# Shaping a minibinder against a prevent-host-death protein

The target is a bacterial prevent-host-death protein, or possibly one domain of it. Its binding site combines an exposed strand edge with a helical surface of greasy and charged side chains. A computational model judges predicted interfaces here, so no structure or binding change is measured.

Target sequence: MPTRVFATNEMKSNLAAHIRHVAADPRRRVFVGAHRRAEAVLVSTYSEVPEPELHMMAALSGRALGFELASARSAGLARPDVGEYRRLLAVLASRGRRPDCVGLIAAAVGAVAAQSGLSVASAVREVGELIGDALEPDLDWADLALDVEDSLGRTGGIGQGGRAHG

Starting binder, 87 residues: MDVVGIVIVVVDDDEEDLDDVARRVAASIFNEIEKEYEEKVAEAKKENADKSPEEINKIIGKIAKDTLLKLIKRRRNSLILVIRRRR

In silico complex, binder last:
């Protein structure tokens, strides 16, 4: 795939368009220079997210989703919007990061179980009813749920539920 | 969703790969936000030590949601421009 290096005059004349294009497609890069040598590059901060950041995003998303669902359940409020969580799961899967998908769901399940006093199996069912139907085709909820239950079961039942020391 | 800003980075090394610099800048944004999150959680636990575990979890959950939204917004709404410094 050839890398385009736009002339400085071309960039100046079309700056707003280049900004819109990079904002619309985070994988797009705009190289600017002279004589086909890049002197500058314009990219999205969302271009290639490093693996540690993807891992943290999965962990934060799981905690946020689980907490929002548990809180809405206890207060009788509408369920949270899951669009961003589904999108992140799709990104994680497309990057070969299935363990982070498991981690996201496990964190959500753990938060629901702890706050609502549910068994892990019941919390898995609650989360699955919210997000499982909308997963990308390459993420099978039944398989994912089994991995999540296995992940949470390995902790031996300490520390995942609400601890008394607060 | 509109672009909210452009981070400008000037590089001194004329042999530096501009794309690699952009990746490192994006990574440094993550590290700063990660530190901020960990500090907020630690502070919240200390300030709310007398509250129930459920109340503390609610506070931490809100911090996690706010941090996630900051990461998403920073990532989707911001651009990085890496420029070589003239010699």
């Amino acid at each position: 795939m050839p890398t385009r290096v736009f002339a400085t005059n071309e960039m100046k004349s079309n700056l707003a368009a280049h900004i819109r294009h990079v904002a619309a497609d985070p994988r797009r890069r705009v190289f600017v220079g002279a004589h086909r040598r890049a002197e500058a590059v314009l990219v999205s901060t969302y271009s290639e997210v490093p693996e540690p950041e993807l891992h943290m995003m999965a962990a934060l998303s799981g905690r946020a989703l689980g907490f929002e669902l548990a809180s809405a359940r206890s207060a009788g409020l509408a369920r949270p919007d899951v669009g961003e969580y589904r999108r992140l799961l799709a990104v994680l899967a497309s990057r070969g990061r299935r363990p982070d998908c498991v981690g996201l769901i496990a964190a959500a399940v753990g938060a629901v179980a702890a706050q609502s006093g549910l068994s892990v199996a019941s919390a898995v069912r609650e989360v699955g009813e919210l997000i499982g139907d909308a997963l990308e085709p390459d993420l099978d909820w039944a398989d994912l749920a089994l991995d999540v239950e296995d992940s949470l079961g390995r902790t031996g039942g300490i520390g995942q539920g609400g601890r008394a020391h607060g | 969703m509109d672009v909210v800003g452009i981070v400008i980075v000037v590089v001194d090394d004329d042999e530096e790969d501009l794309d690699d610099v952009a990746r490192r800048v994006a990574a440094s944004i993550f590290n700063e936000i990660e530190k901020e999150y960990e500090e907020k959680v630690a502070e919240a636990k200390k300030e709310n030590a007398d509250k129930s575990p459920e109340e503390i979890n609610k506070i931490i959950g809100k911090i996690a949601k706010d941090t996630l939204l900051k990461l998403i917004k920073r990532r989707r709404n911001s651009l990085i421009l890496v420029i070589r410094r003239r010699r």

The binder's second strand pairs with target residues Glu39 to Thr45, while its two helices lie against the target's helices. Each trial makes one replacement in the working design, the best so far.

## Trial 1: Ile80Val

Q: Is Ile80Val predicted to strengthen or weaken binding?

A: Neither; predicted binding stays about the same. On the binder's second strand, valine keeps the backbone hydrogen bonding to target Val43 but gives up isoleucine's packing against Thr45. That side-chain contact seems dispensable. The working design keeps Ile80.

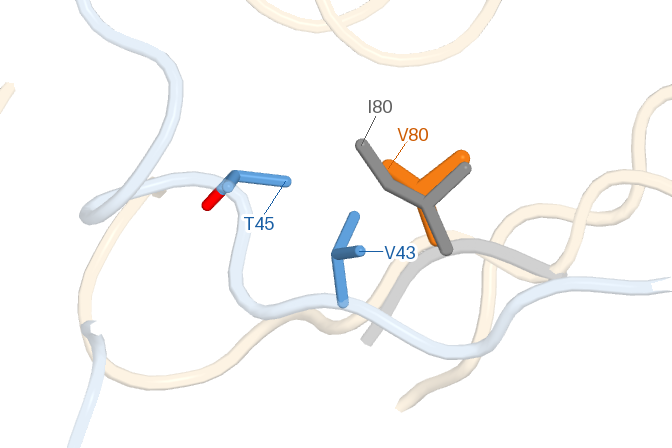
Ile80Val beside target Val43 and Thr45, with the old side chain gray, the new one orange and target residues blue. Only one of the repeated predictions is pictured each time, with dashes for its possible hydrogen bonds; the description keeps to bonds found in a majority of the models.

## Trial 2: Arg75Leu

Q: Is Arg75Leu expected to be deleterious to binding?

A: No; it is predicted to be highly advantageous. In the binder's second helix, arginine hydrogen-bonds to target Thr45 and forms a salt bridge with Glu53. Leucine gives these up but still touches Thr45 and Tyr46, reaches Val49 and Met57, and gains a backbone hydrogen bond with Tyr46. The binder's first helix also picks up contacts. This largely greasy patch probably suits a compact hydrocarbon better than a long, charged chain. Leu75 joins the working design.

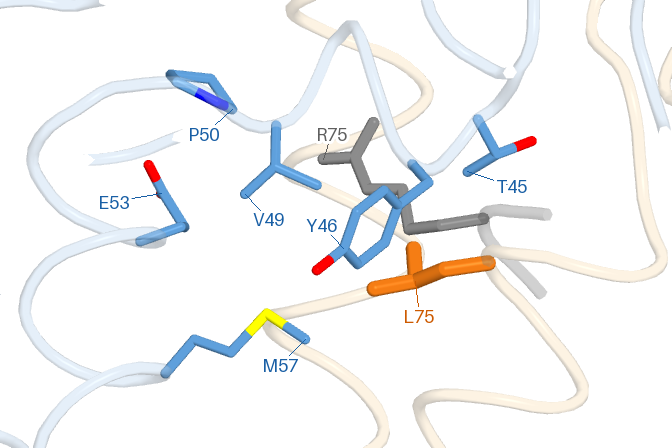
Arg75Leu among target Thr45, Tyr46, Val49, Glu53 and Met57.

## Trial 3: Ala27Tyr

Q: Does Ala27Tyr confer improved recognition in the model?

A: No, predicted recognition worsens. Alanine, in the binder's first helix, rests against target Pro50. Tyrosine touches Glu53 as well, but binder Asn31 loses its hydrogen bond to that glutamate, and second-helix contacts with target Leu60 and Ala64 disappear. The ring may be too bulky here. Ala27 stays.

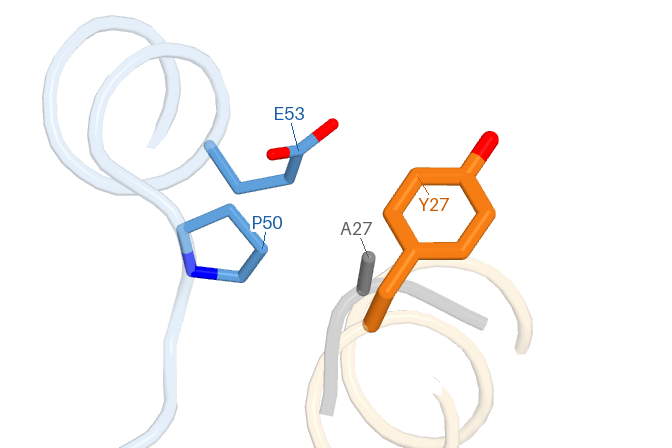
Ala27Tyr near target Pro50 and Glu53.

## Trial 4: Ile80Pro

Q: Does Ile80Pro strengthen or weaken predicted binding?

A: It weakens predicted binding greatly, and the model finds no reliable bound arrangement. Proline lacks the amide hydrogen that isoleucine and valine offer, and fits poorly within strands, so it likely breaks the pairing with target Val43. Ile80 remains.

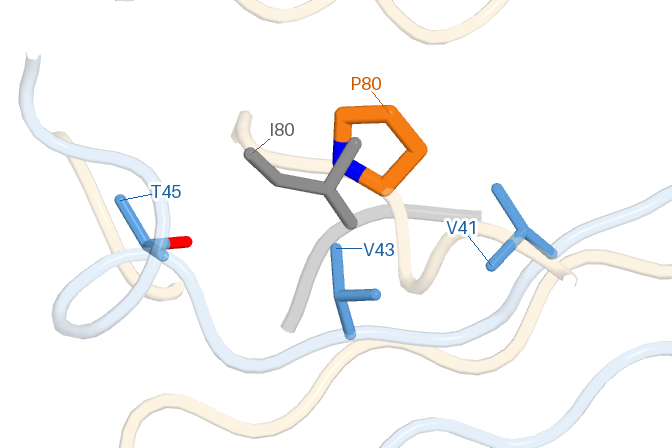
Ile80Pro laid onto the earlier design's pose, beside target Val41, Val43 and Thr45.

## Trial 5: Arg23Glu

Q: Is Arg23Glu deleterious to modelled binding?

A: No, it is predicted to be neutral. This first-helix arginine sits near target Arg29, whereas glutamate sits near Glu48 and touches Pro50. One like-charge neighbor is traded for another, perhaps leaving the balance unchanged. The working design retains Arg23.

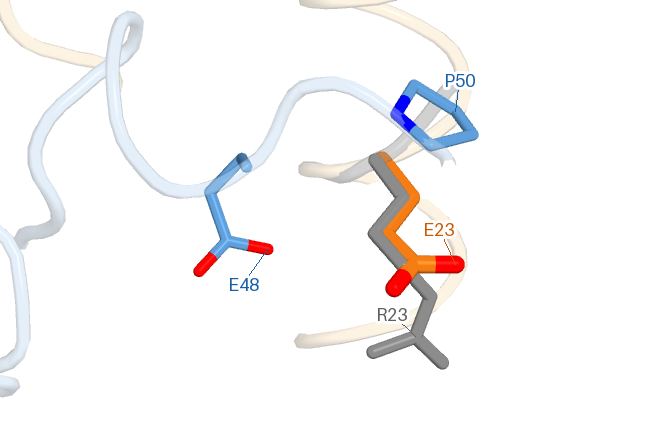
Arg23Glu near target Glu48 and Pro50.

## Trial 6: Leu18Arg

Q: Is Leu18Arg predicted to improve recognition?

A: No, modelled recognition declines. From the binder's first helix, leucine covers the target strand from Ala38 to Val41. Arginine keeps only Val41 and brings its positive charge close to target Arg29. Lost greasy cover and repulsion could both contribute. Leu18 stays.

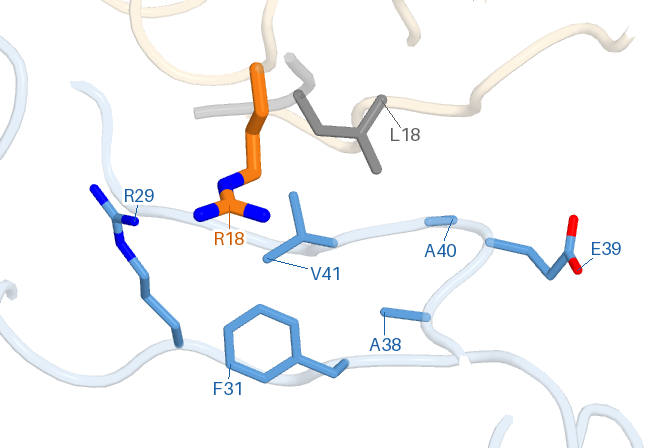
Leu18Arg beside target Arg29 and the strand from Ala38 to Val41.

## Trial 7: Leu79Trp

Q: Should we expect stronger or weaker binding from Leu79Trp?

A: Weaker, by prediction. On the binder's second strand, leucine nestles among target Ile19, Val22, Leu42, Val43 and Ser44. Tryptophan loses Leu42, and binder Ile6 parts from target Ile19. The large ring probably fits this hydrophobic cluster less well. Leu79 is kept.

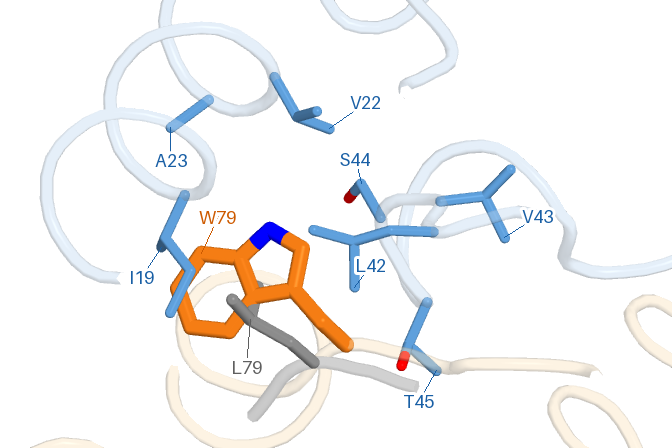
Leu79Trp among target Ile19, Val22, Leu42, Val43 and Ser44.

## Trial 8: Asn31Arg

Q: Does the model find Asn31Arg deleterious?

A: Yes, predicted binding suffers. This first-helix asparagine hydrogen-bonds to target Glu53. Arginine forms a salt bridge instead, but the binder's strand loses a hydrogen bond from Ser78 to target Thr45 and packing between Leu79 and target Val43. Accommodating the longer chain may cost more than the charge pair returns. Asn31 remains.

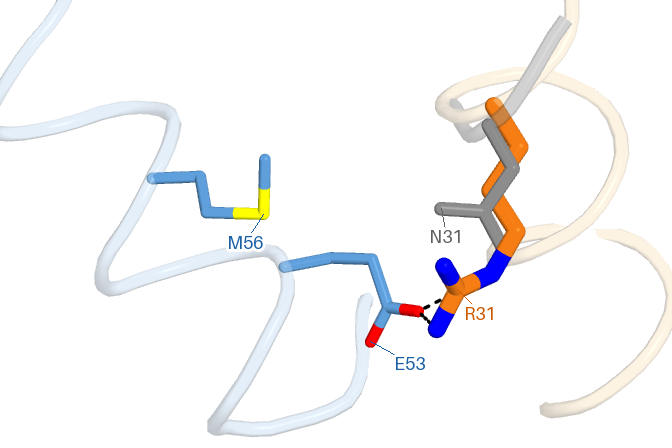
Asn31Arg near target Glu53 and Met56.

## Trial 9: Asn31Lys

Q: Does Asn31Lys improve computed recognition?

A: No, computed recognition worsens. Lysine only grazes target Glu53, so the hydrogen bond goes with nothing in its place. Together with arginine, this suggests that a short, well-placed polar group matters more here than opposite charge. Asn31 stays again.

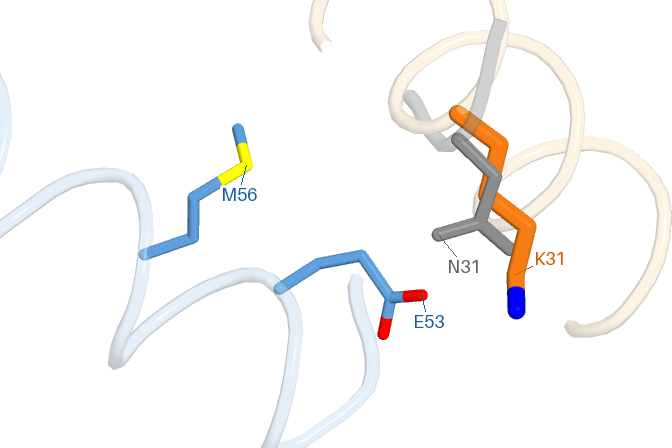
Asn31Lys near target Glu53 and Met56.

## Trial 10: Arg74Ser

Q: Is Arg74Ser predicted to tighten or loosen binding?

A: Neither; the prediction hardly moves. At this second-helix position, arginine and serine both make only glancing contact with target Thr45, so there is probably little to gain or lose. The working design keeps Arg74.

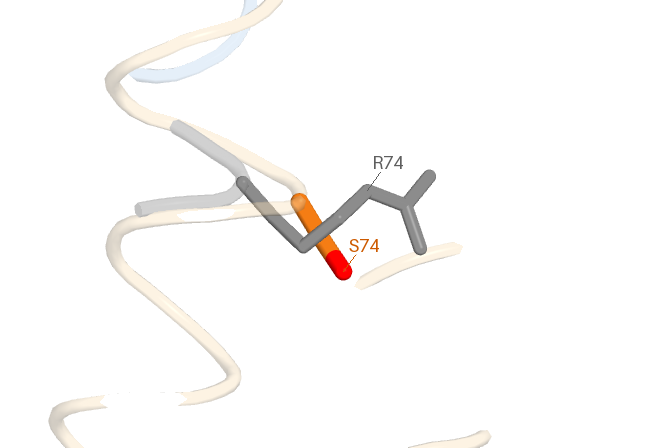
Arg74Ser, with no target residue close enough to be drawn.

## Trial 11: Glu34Met

Q: Is Glu34Met predicted to harm binding?

A: No; it brings a large predicted advantage. Glutamate, in the binder's first helix, lies against target Met56. Methionine merely brushes Leu60, while binder Met1 gains contact with target Ala23. These contacts do not explain so large a gain, though removing a charge beside a greasy surface may help. Met34 is carried forward.

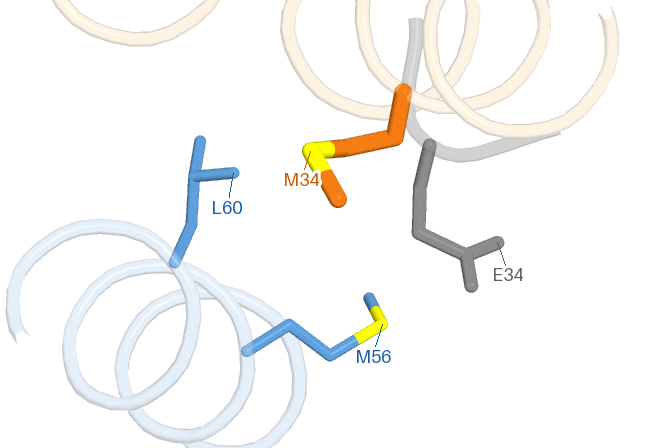
Glu34Met near target Met56 and Leu60.

## Trial 12: Phe30Val

Q: Does Phe30Val confer better predicted recognition?

A: No; predicted recognition is essentially unaffected. This first-helix phenylalanine touches target Glu53, Met56 and Met57. Valine trades Met56 for Val49, so a smaller hydrophobic group apparently serves about as well. Phe30 stays.

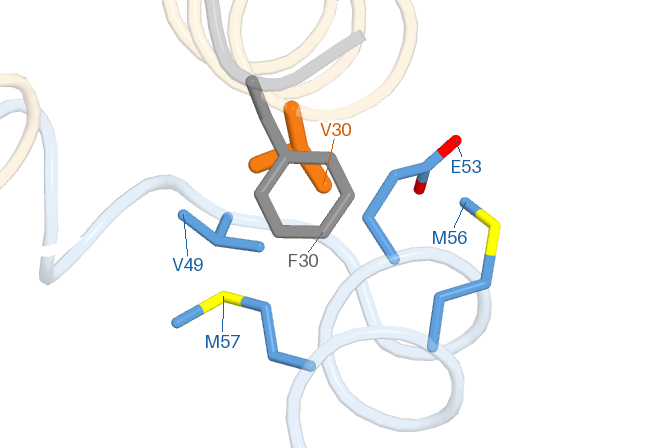
Phe30Val among target Val49, Glu53, Met56 and Met57.

## Trial 13: Leu68Phe

Q: Is Leu68Phe expected to strengthen or weaken binding?

A: Neither; modelled binding is much the same. From the binder's second helix, leucine meets target Leu60, Ser61, Ala64 and Tyr85. Phenylalanine drops Leu60 and Ala64 but reaches Glu84, and binder Ile72 gains target Met57. The exchanges seem to cancel, and Leu68 remains.

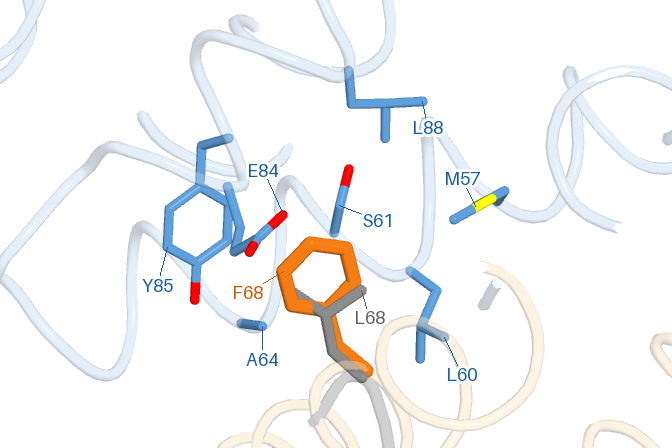
Leu68Phe among target Leu60, Ser61, Ala64, Glu84 and Tyr85.

## Trial 14: Leu18Ala

Q: Is Leu18Ala deleterious in the model?

A: Yes, it is predicted to be deleterious. Leucine covers target Ala40 and Val41, whereas alanine scarcely reaches the strand. Farther along the binder's helix, contacts with target Glu48 and Glu53 are lost too. Since arginine also fares worse, this spot probably needs hydrophobic bulk. Leu18 is retained.

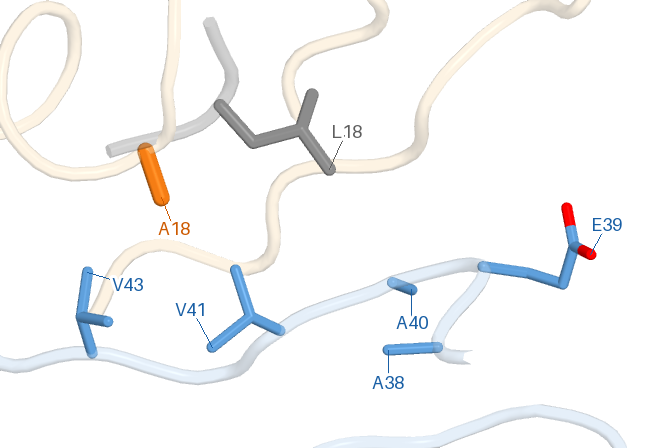
Leu18Ala beside target Ala40, Val41 and Val43.

## Trial 15: Arg23Gln

Q: Is recognition predicted to improve with Arg23Gln?

A: No; it is predicted to stay about level. Both side chains rest against target Glu48. With positive, negative and neutral residues faring alike, charge seems unimportant at this binder position. Arg23 stays.

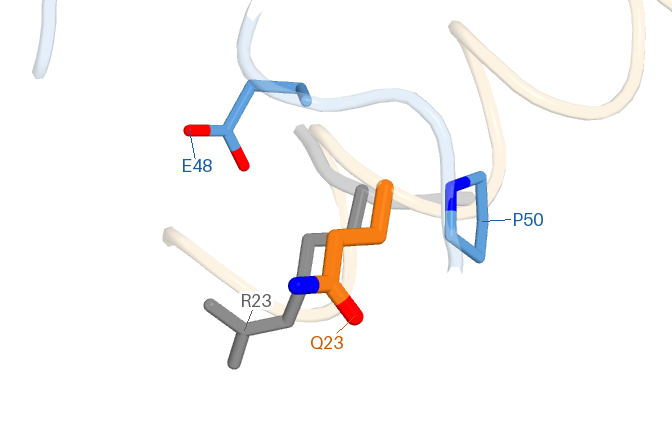
Arg23Gln near target Glu48 and Pro50.

## What this target wants

The best design carries Arg75Leu + Glu34Met. It is predicted to bind far better than the starting binder, with a confidently modelled interface.

Final sequence: MDVVGIVIVVVDDDEEDLDDVARRVAASIFNEIMKEYEEKVAEAKKENADKSPEEINKIIGKIAKDTLLKLIKRLRNSLILVIRRRR

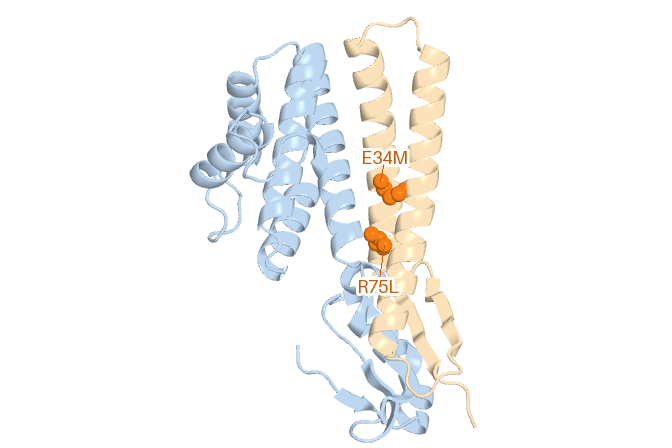
The final complex, with the target pale blue, the binder pale orange and the side chains that differ from the start as orange spheres.

The predictions favor an unbroken binder strand, from Ser78 to Arg84, paired with the target's strand edge. Position 80 accepts isoleucine or valine. Around that strand they favor leucine-sized hydrophobic groups: Leu18 over target Ala40 and Val41, Leu79 against target Ile19, Val22 and Leu42, and Leu75 against target Tyr46, Val49 and Met57.

Along the binder's first helix, they favor small Ala27 beside target Pro50, short, polar Asn31 for target Glu53, and methionine over glutamate at 34. Binder positions 30 and 68 tolerate the other hydrophobic sizes tried, while 23 and 74 accept changes of charge.

The predictions argue against proline at binder position 80, large rings at 27 or 79, arginine or alanine at 18, and long positive side chains at 31 or 75, even where they offer a salt bridge.